# Side-chain choices in a minibinder for a phosphopantetheine-binding protein

We start from a 65-residue minibinder that lays two helices against a phosphopantetheine-binding protein from Kineococcus. All structures and binding outcomes here are computed, not measured.

Target sequence: MPAPLTPLTPLTVEAVLSDLASAAGLPREEVAREDPLDDLGVDSIRLMALVDRWRRAGADVSFPRIAAARTVEDVLIVLVPTPSRKA

Starting design: PTRREALQAVARRLRRDIPTIKRLIREAERRGGGRDNEAYLRSLRINHVKLKENLAAAIREARAA

On the binder's first helix, Ala6, Leu7, Val10 and Leu14 cover a patch formed by target Phe63, Pro64, Ala67 and Ala68, while binder Arg13 and Asp17 hydrogen-bond to target Ser44. The second helix runs from target Ile45 and Met48 to Ser62 and Pro64. Each mutant is built on, and compared with, the best design so far: the incumbent.

## 1. Positions 10, 54 and 57

This mutant has glycine in place of Val10, phenylalanine in place of Asn54 and leucine in place of Ala57. The valine touches target Ala67 and Ala68, the asparagine target Phe63, and the alanine target Pro64. The predicted verdict is a greatly impaired binder. No reliable pose emerges. Glycine may destabilize the helix, or the larger side chains may crowd the interface.

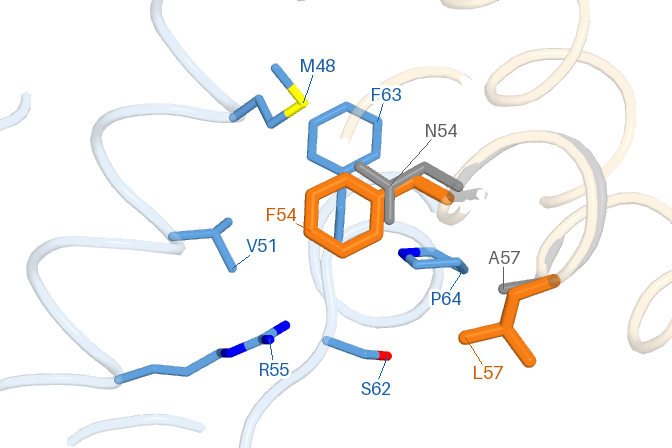
Phenylalanine and leucine at binder positions 54 and 57 near target Phe63 and Pro64, with old side chains gray, new ones orange and target residues blue. Throughout, dashed lines are the polar contacts of just the one model drawn; a bond that most other predictions lack is treated as absent in the text.

## 2. Position 54

Proline goes in place of Asn54, which rests against target Phe63. Grafting it onto the incumbent sharply loosens the predicted grip. The binder's placement becomes uncertain, plausibly because proline lacks the backbone amide hydrogen a helix needs.

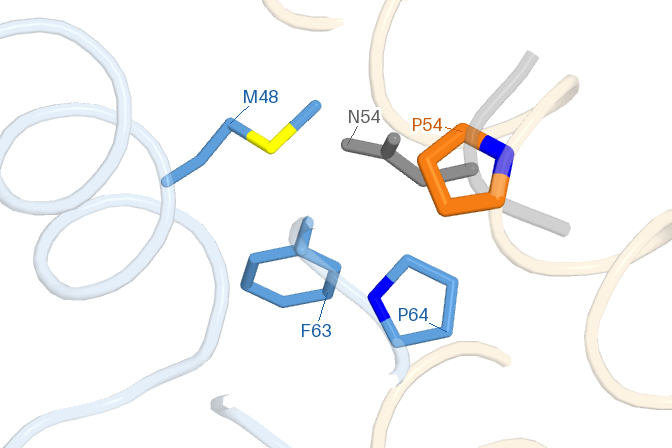
Proline at binder position 54, with target Met48, Phe63 and Pro64.

## 3. Positions 14, 47 and 50

Serine stands in place of Leu14, which touches target Phe63, and leucines in place of Asn47 and Lys50. Both of those meet target Met48; the asparagine also reaches target Ile45, and the lysine pairs with target Asp52. Predicted association is strongly disfavored relative to the incumbent. The new contacts are unresolved, but lost hydrophobic packing and a lost salt bridge could each contribute.

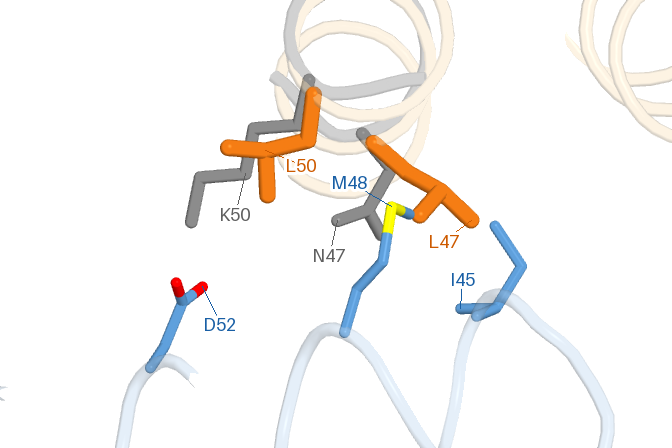
Leucines at binder positions 47 and 50, overlaid on the earlier pose beside target Ile45, Met48 and Asp52.

## 4. Positions 1, 50 and 61

Here we have glutamate in place of Pro1, tyrosine in place of Lys50 and aspartate in place of Glu61. The proline grazes target Arg70, the lysine meets target Met48 and Asp52, and binder Glu61 hydrogen-bonds to target Ser62 and touches Pro64 nearby. The computed verdict is a much poorer binder, with no dependable pose. Tyrosine cannot keep the salt bridge, and aspartate may fall short of the serine.

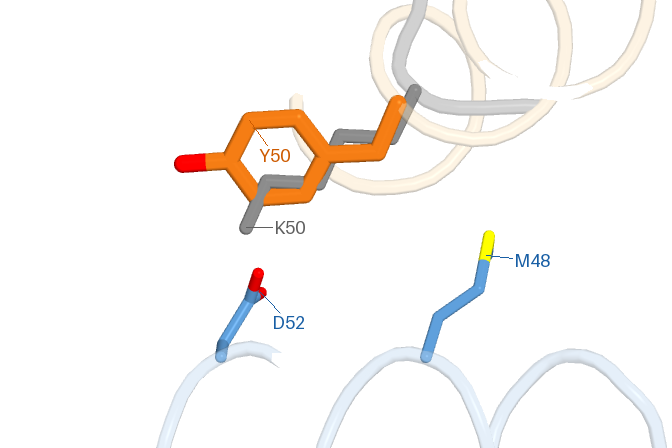
Tyrosine at binder position 50, overlaid on the earlier pose beside target Met48 and Asp52.

## 5. Position 54

Tyrosine goes in place of Asn54, the neighbor of target Phe63. This graft greatly weakens the modelled grip and leaves no convincing arrangement. Pairing aromatic rings can be favorable, but there may be too little room here.

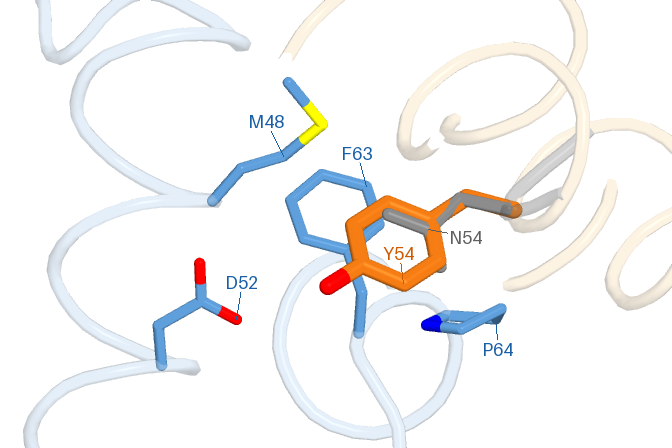
Tyrosine at binder position 54, overlaid on the earlier pose near target Met48 and Phe63.

## 6. Position 13

Isoleucine stands in place of Arg13, which hydrogen-bonds to target Ser44 and the backbone of target Val42. Computed association is heavily disfavored, and the pose is uncertain. Isoleucine's side chain cannot donate hydrogen bonds, so a polar anchor is probably lost.

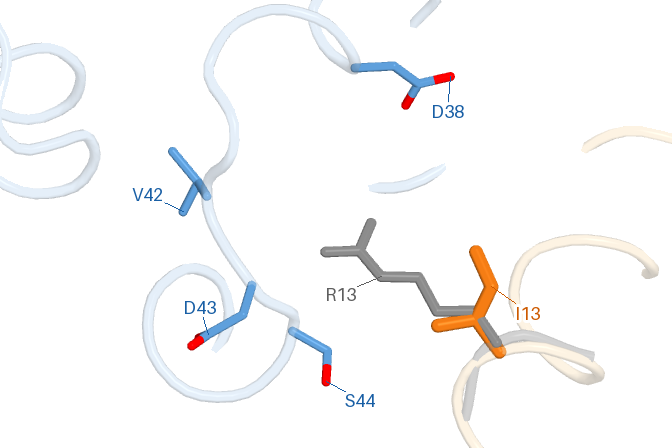
Isoleucine at binder position 13, with target Val42, Asp43 and Ser44.

## 7. Position 54

Phenylalanine in place of Asn54, beside target Phe63, now comes alone. The prediction is a severely impaired binder without a trustworthy pose. This substitution could therefore suffice to explain mutant 1, and its resemblance to tyrosine suggests the trouble is ring bulk.

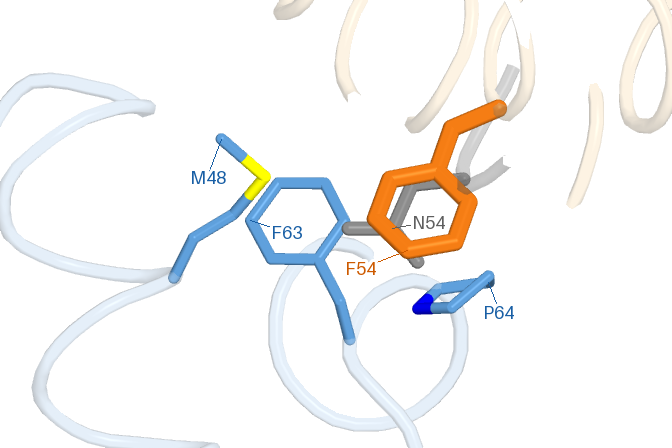
Phenylalanine at binder position 54, with target Met48, Phe63 and Pro64.

## 8. Position 10

Threonine goes in place of Val10, which lies against target Ala67 and Ala68. The graft loosens the predicted grip drastically, and no clear pose remains. The two side chains are similar in shape, so the likely cost is a hydroxyl on a nonpolar patch.

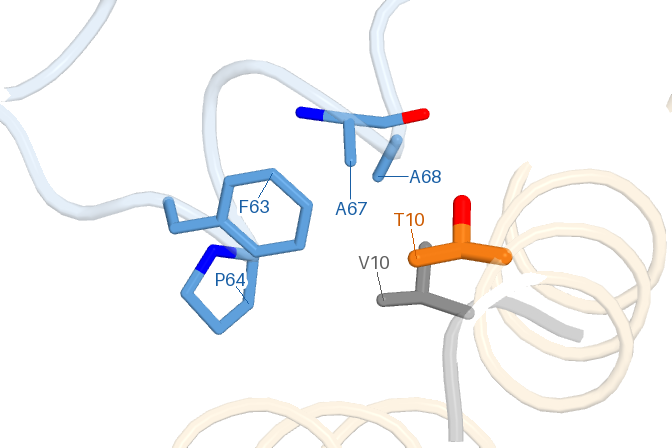
Threonine at binder position 10, with target Ala67 and Ala68.

## 9. Position 3

Glutamate stands in place of Arg3, a first-helix residue with no persistent target contact. Predicted association is strongly favored, and this mutant becomes the incumbent.

The glutamate finds no steady partner either, and binder Asn47 loses touch with target Met48, so contacts do not explain the gain. Removing a positive charge may ease repulsion from target Arg65. Glutamate also tends to stabilize the start of a helix.

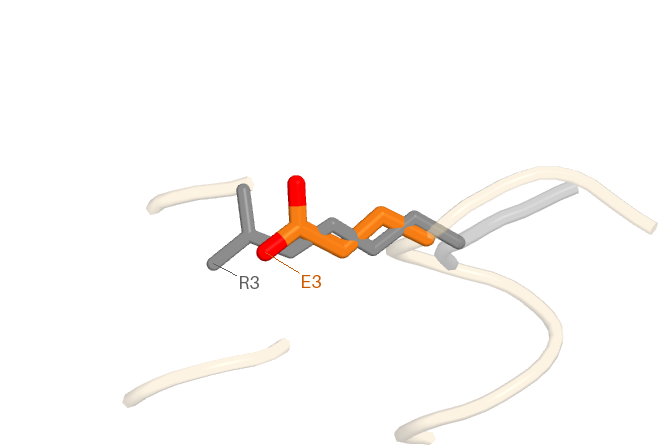
Glutamate at binder position 3, with no target residue close enough to draw.

## 10. Positions 51, 54 and 57

This mutant has isoleucine in place of Leu51, leucine in place of Asn54 and tryptophan in place of Ala57. The original leucine contacts target Ile45 and Met48, and the other two residues target Phe63 and Pro64 respectively. The computed verdict is a far worse binder. With its placement unresolved, altered branching and added bulk are both suspects.

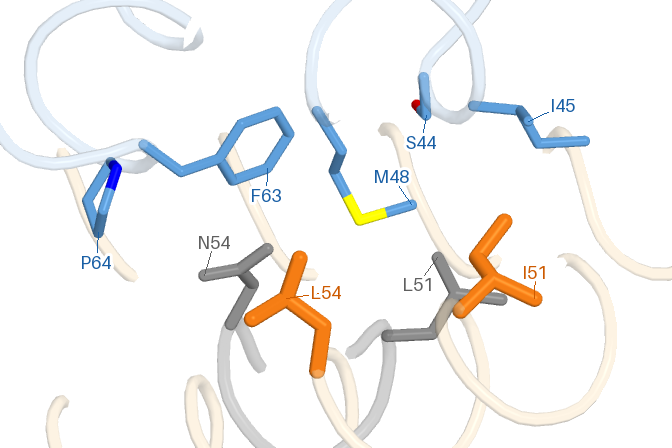
Isoleucine and leucine at binder positions 51 and 54, with target Ile45, Met48 and Phe63.

## 11. Positions 10, 13 and 54

Isoleucine goes in place of Val10, threonine in place of Arg13 and aspartate in place of Asn54. The originals meet, in turn, the target's Ala67 and Ala68, its Val42 and Ser44, and its Phe63. Together these grafts greatly loosen the expected grip. No credible pose results; threonine may be too short to replace arginine's hydrogen bonds, though no substitution is isolated.

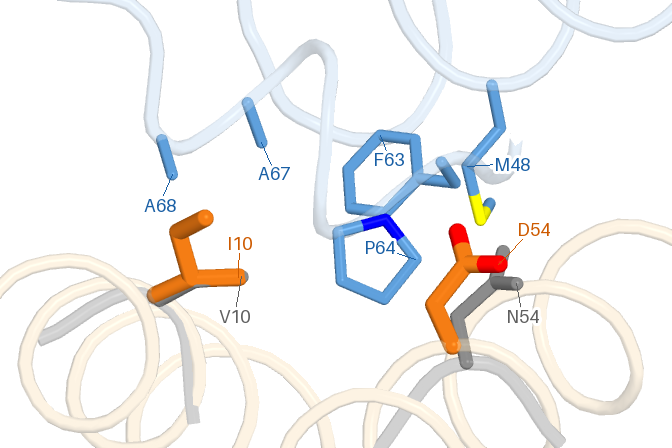
Isoleucine and aspartate at binder positions 10 and 54, overlaid on the earlier pose near target Phe63, Ala67 and Ala68.

## 12. Position 39

Arginine stands in place of Ala39, on the second helix without a regular target partner. Predicted association is on par with the incumbent, which stays. The arginine also makes no lasting contact, probably because it lies away from the interface.

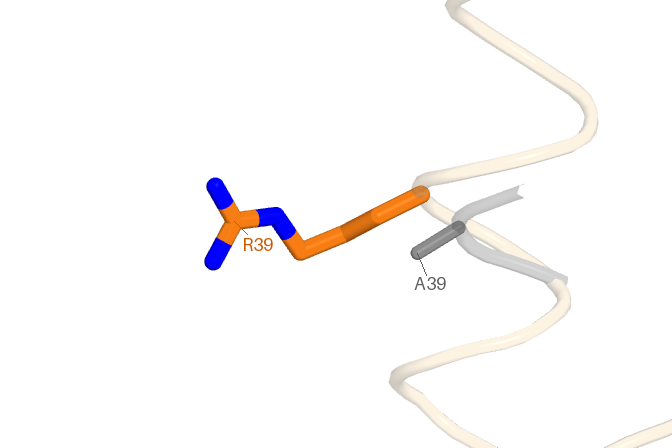
Arginine at binder position 39, with no target residue in drawing range.

## 13. Position 7

Lysine goes in place of Leu7, which nestles against target Pro64 and Ala68. The predicted verdict is a badly impaired binder with no well-defined pose. Burying a charge against this nonpolar surface is probably costly.

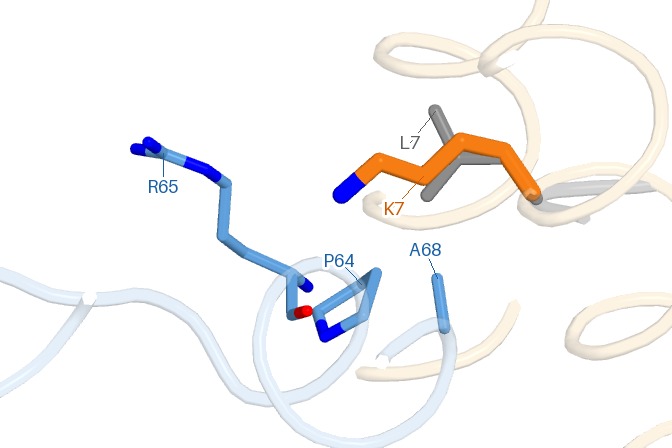
Lysine at binder position 7, overlaid on the earlier pose beside target Pro64, Arg65 and Ala68.

## 14. Positions 1, 13 and 54

We have leucine in place of Pro1, methionine in place of Arg13 and phenylalanine in place of Asn54. The originals respectively brush target Arg70, bond to target Val42 and Ser44, and touch target Phe63. Grafting all three sharply weakens the computed grip. The pose is unreliable, as mutant 7 would suggest, and methionine's inability to donate side-chain hydrogen bonds may add to the cost.

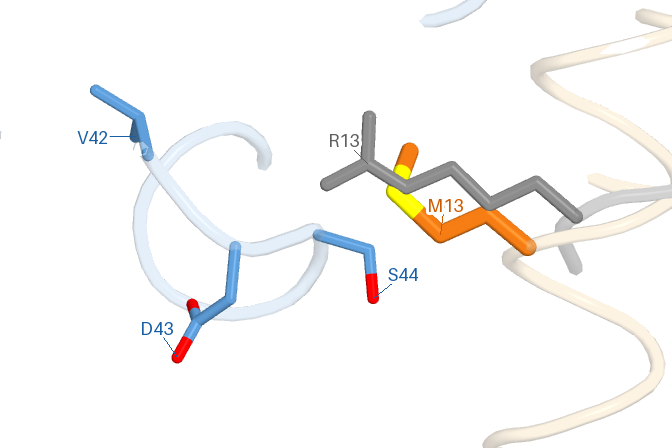
Methionine at binder position 13, with target Val42, Asp43 and Ser44.

## 15. Positions 14, 21 and 58

Isoleucine stands in place of Leu14, arginine in place of Ile21 and methionine in place of Ala58. The old residues touch target Phe63, Ile45 (only lightly) and Pro64, respectively. Modelled association is strongly disfavored, with no settled placement. Methionine may crowd the target proline, but the other substitutions could equally be responsible.

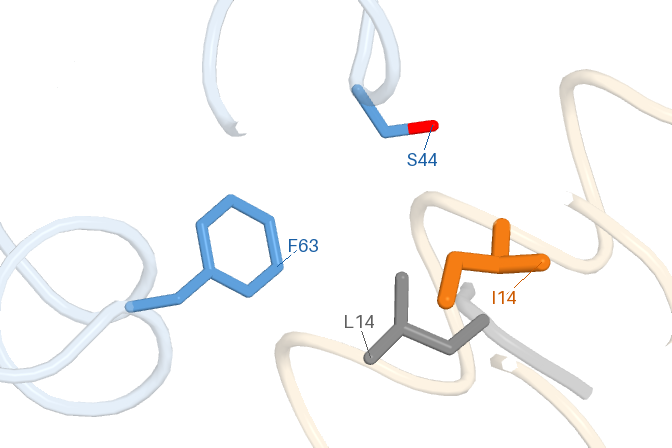
Isoleucine at binder position 14, with target Ser44 and Phe63.

## 16. Position 43

Aspartate goes in place of binder Ser43, which has no sustained target contact. The predicted verdict is an equivalent binder, so the incumbent stays. The aspartate gains no steady partner, which probably explains the indifference.

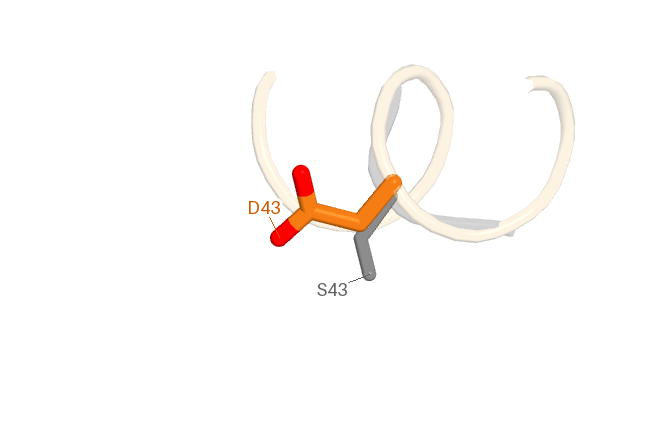
Aspartate at binder position 43, with no target residue near enough to show.

## 17. Positions 3, 20 and 43

This mutant has leucine in place of Glu3, asparagine in place of Thr20 and aspartate in place of Ser43. None of the old residues consistently touches the target. The graft improves the predicted grip, and all three substitutions enter the incumbent.

Binder Leu3 now leans on target Arg65, while the other two remain without steady partners. Since the aspartate alone makes little difference, leucine packing along arginine's hydrocarbon stem is a plausible explanation, although no mutant isolates it.

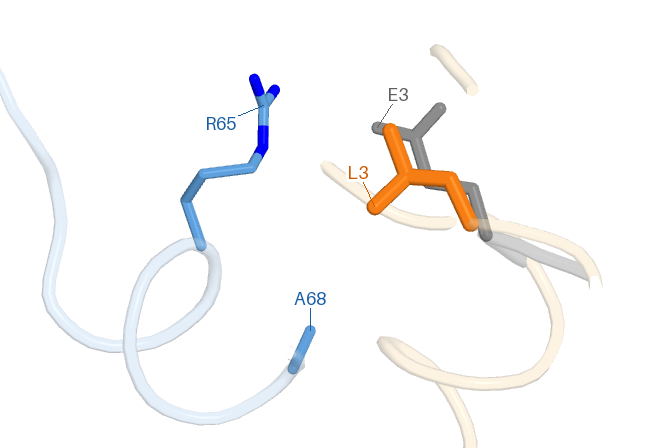
Leucine at binder position 3, with target Arg65 and Ala68.

## 18. Positions 51, 54 and 61

Tryptophan goes in place of Leu51, alanine in place of Asn54 and tyrosine in place of Glu61. The originals meet, in turn, the target's Ile45 and Met48, its Phe63, and its Ser62 and Pro64. Predicted association is far less favorable than the incumbent's. Without a reliable pose, we can only suspect crowding by the rings or loss of the hydrogen bond to target Ser62.

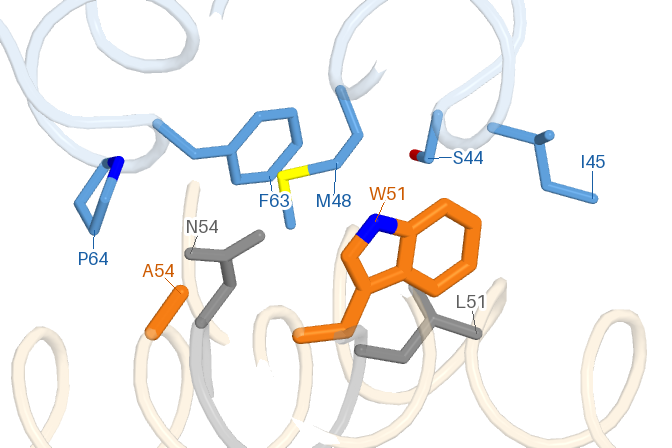
Tryptophan and alanine at binder positions 51 and 54, with target Ile45, Met48 and Phe63.

## What this target wants

The best design is mutant 17, predicted to bind far better than the start, from which it differs by Leu3, Asn20 and Asp43.

Final design: PTLREALQAVARRLRRDIPNIKRLIREAERRGGGRDNEAYLRDLRINHVKLKENLAAAIREARAA

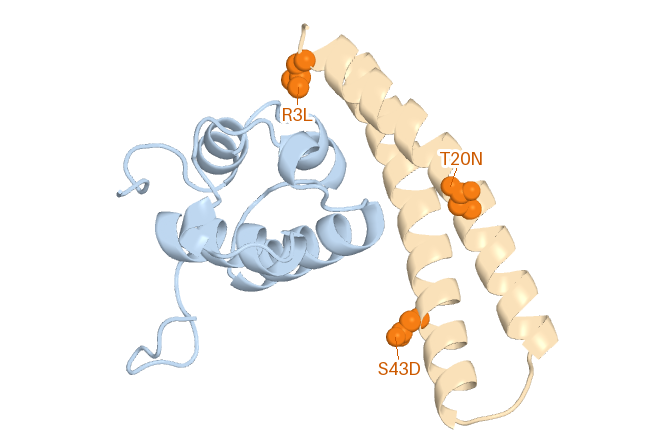
The final complex, with the target pale blue, the binder pale orange and side chains changed from the start as orange spheres.

The predictions favor a closely fitted nonpolar face. Binder Ala6, Leu7, Val10, Leu14, Ala57 and Ala58 cover the target patch from Phe63 to Ala68, and binder Leu51 meets target Ile45 and Met48. Polar binder residues complete it: Arg13 and Asp17 around target Ser44, Asn47 at target Ile45, Lys50 at target Asp52, Asn54 at target Phe63 and Glu61 at target Ser62. Single substitutions support keeping binder Leu7, Val10, Arg13 and Asn54; the case for the others rests on contacts or combined substitutions.

On the binder, the predictions disfavor positive charge at 7, a hydroxyl at 10, loss of the long hydrogen-bond donor at 13, and proline or aromatic rings at 54. They point to room for improvement at the rim, where position 3 does better with glutamate than arginine, and carries leucine in the most favored combination.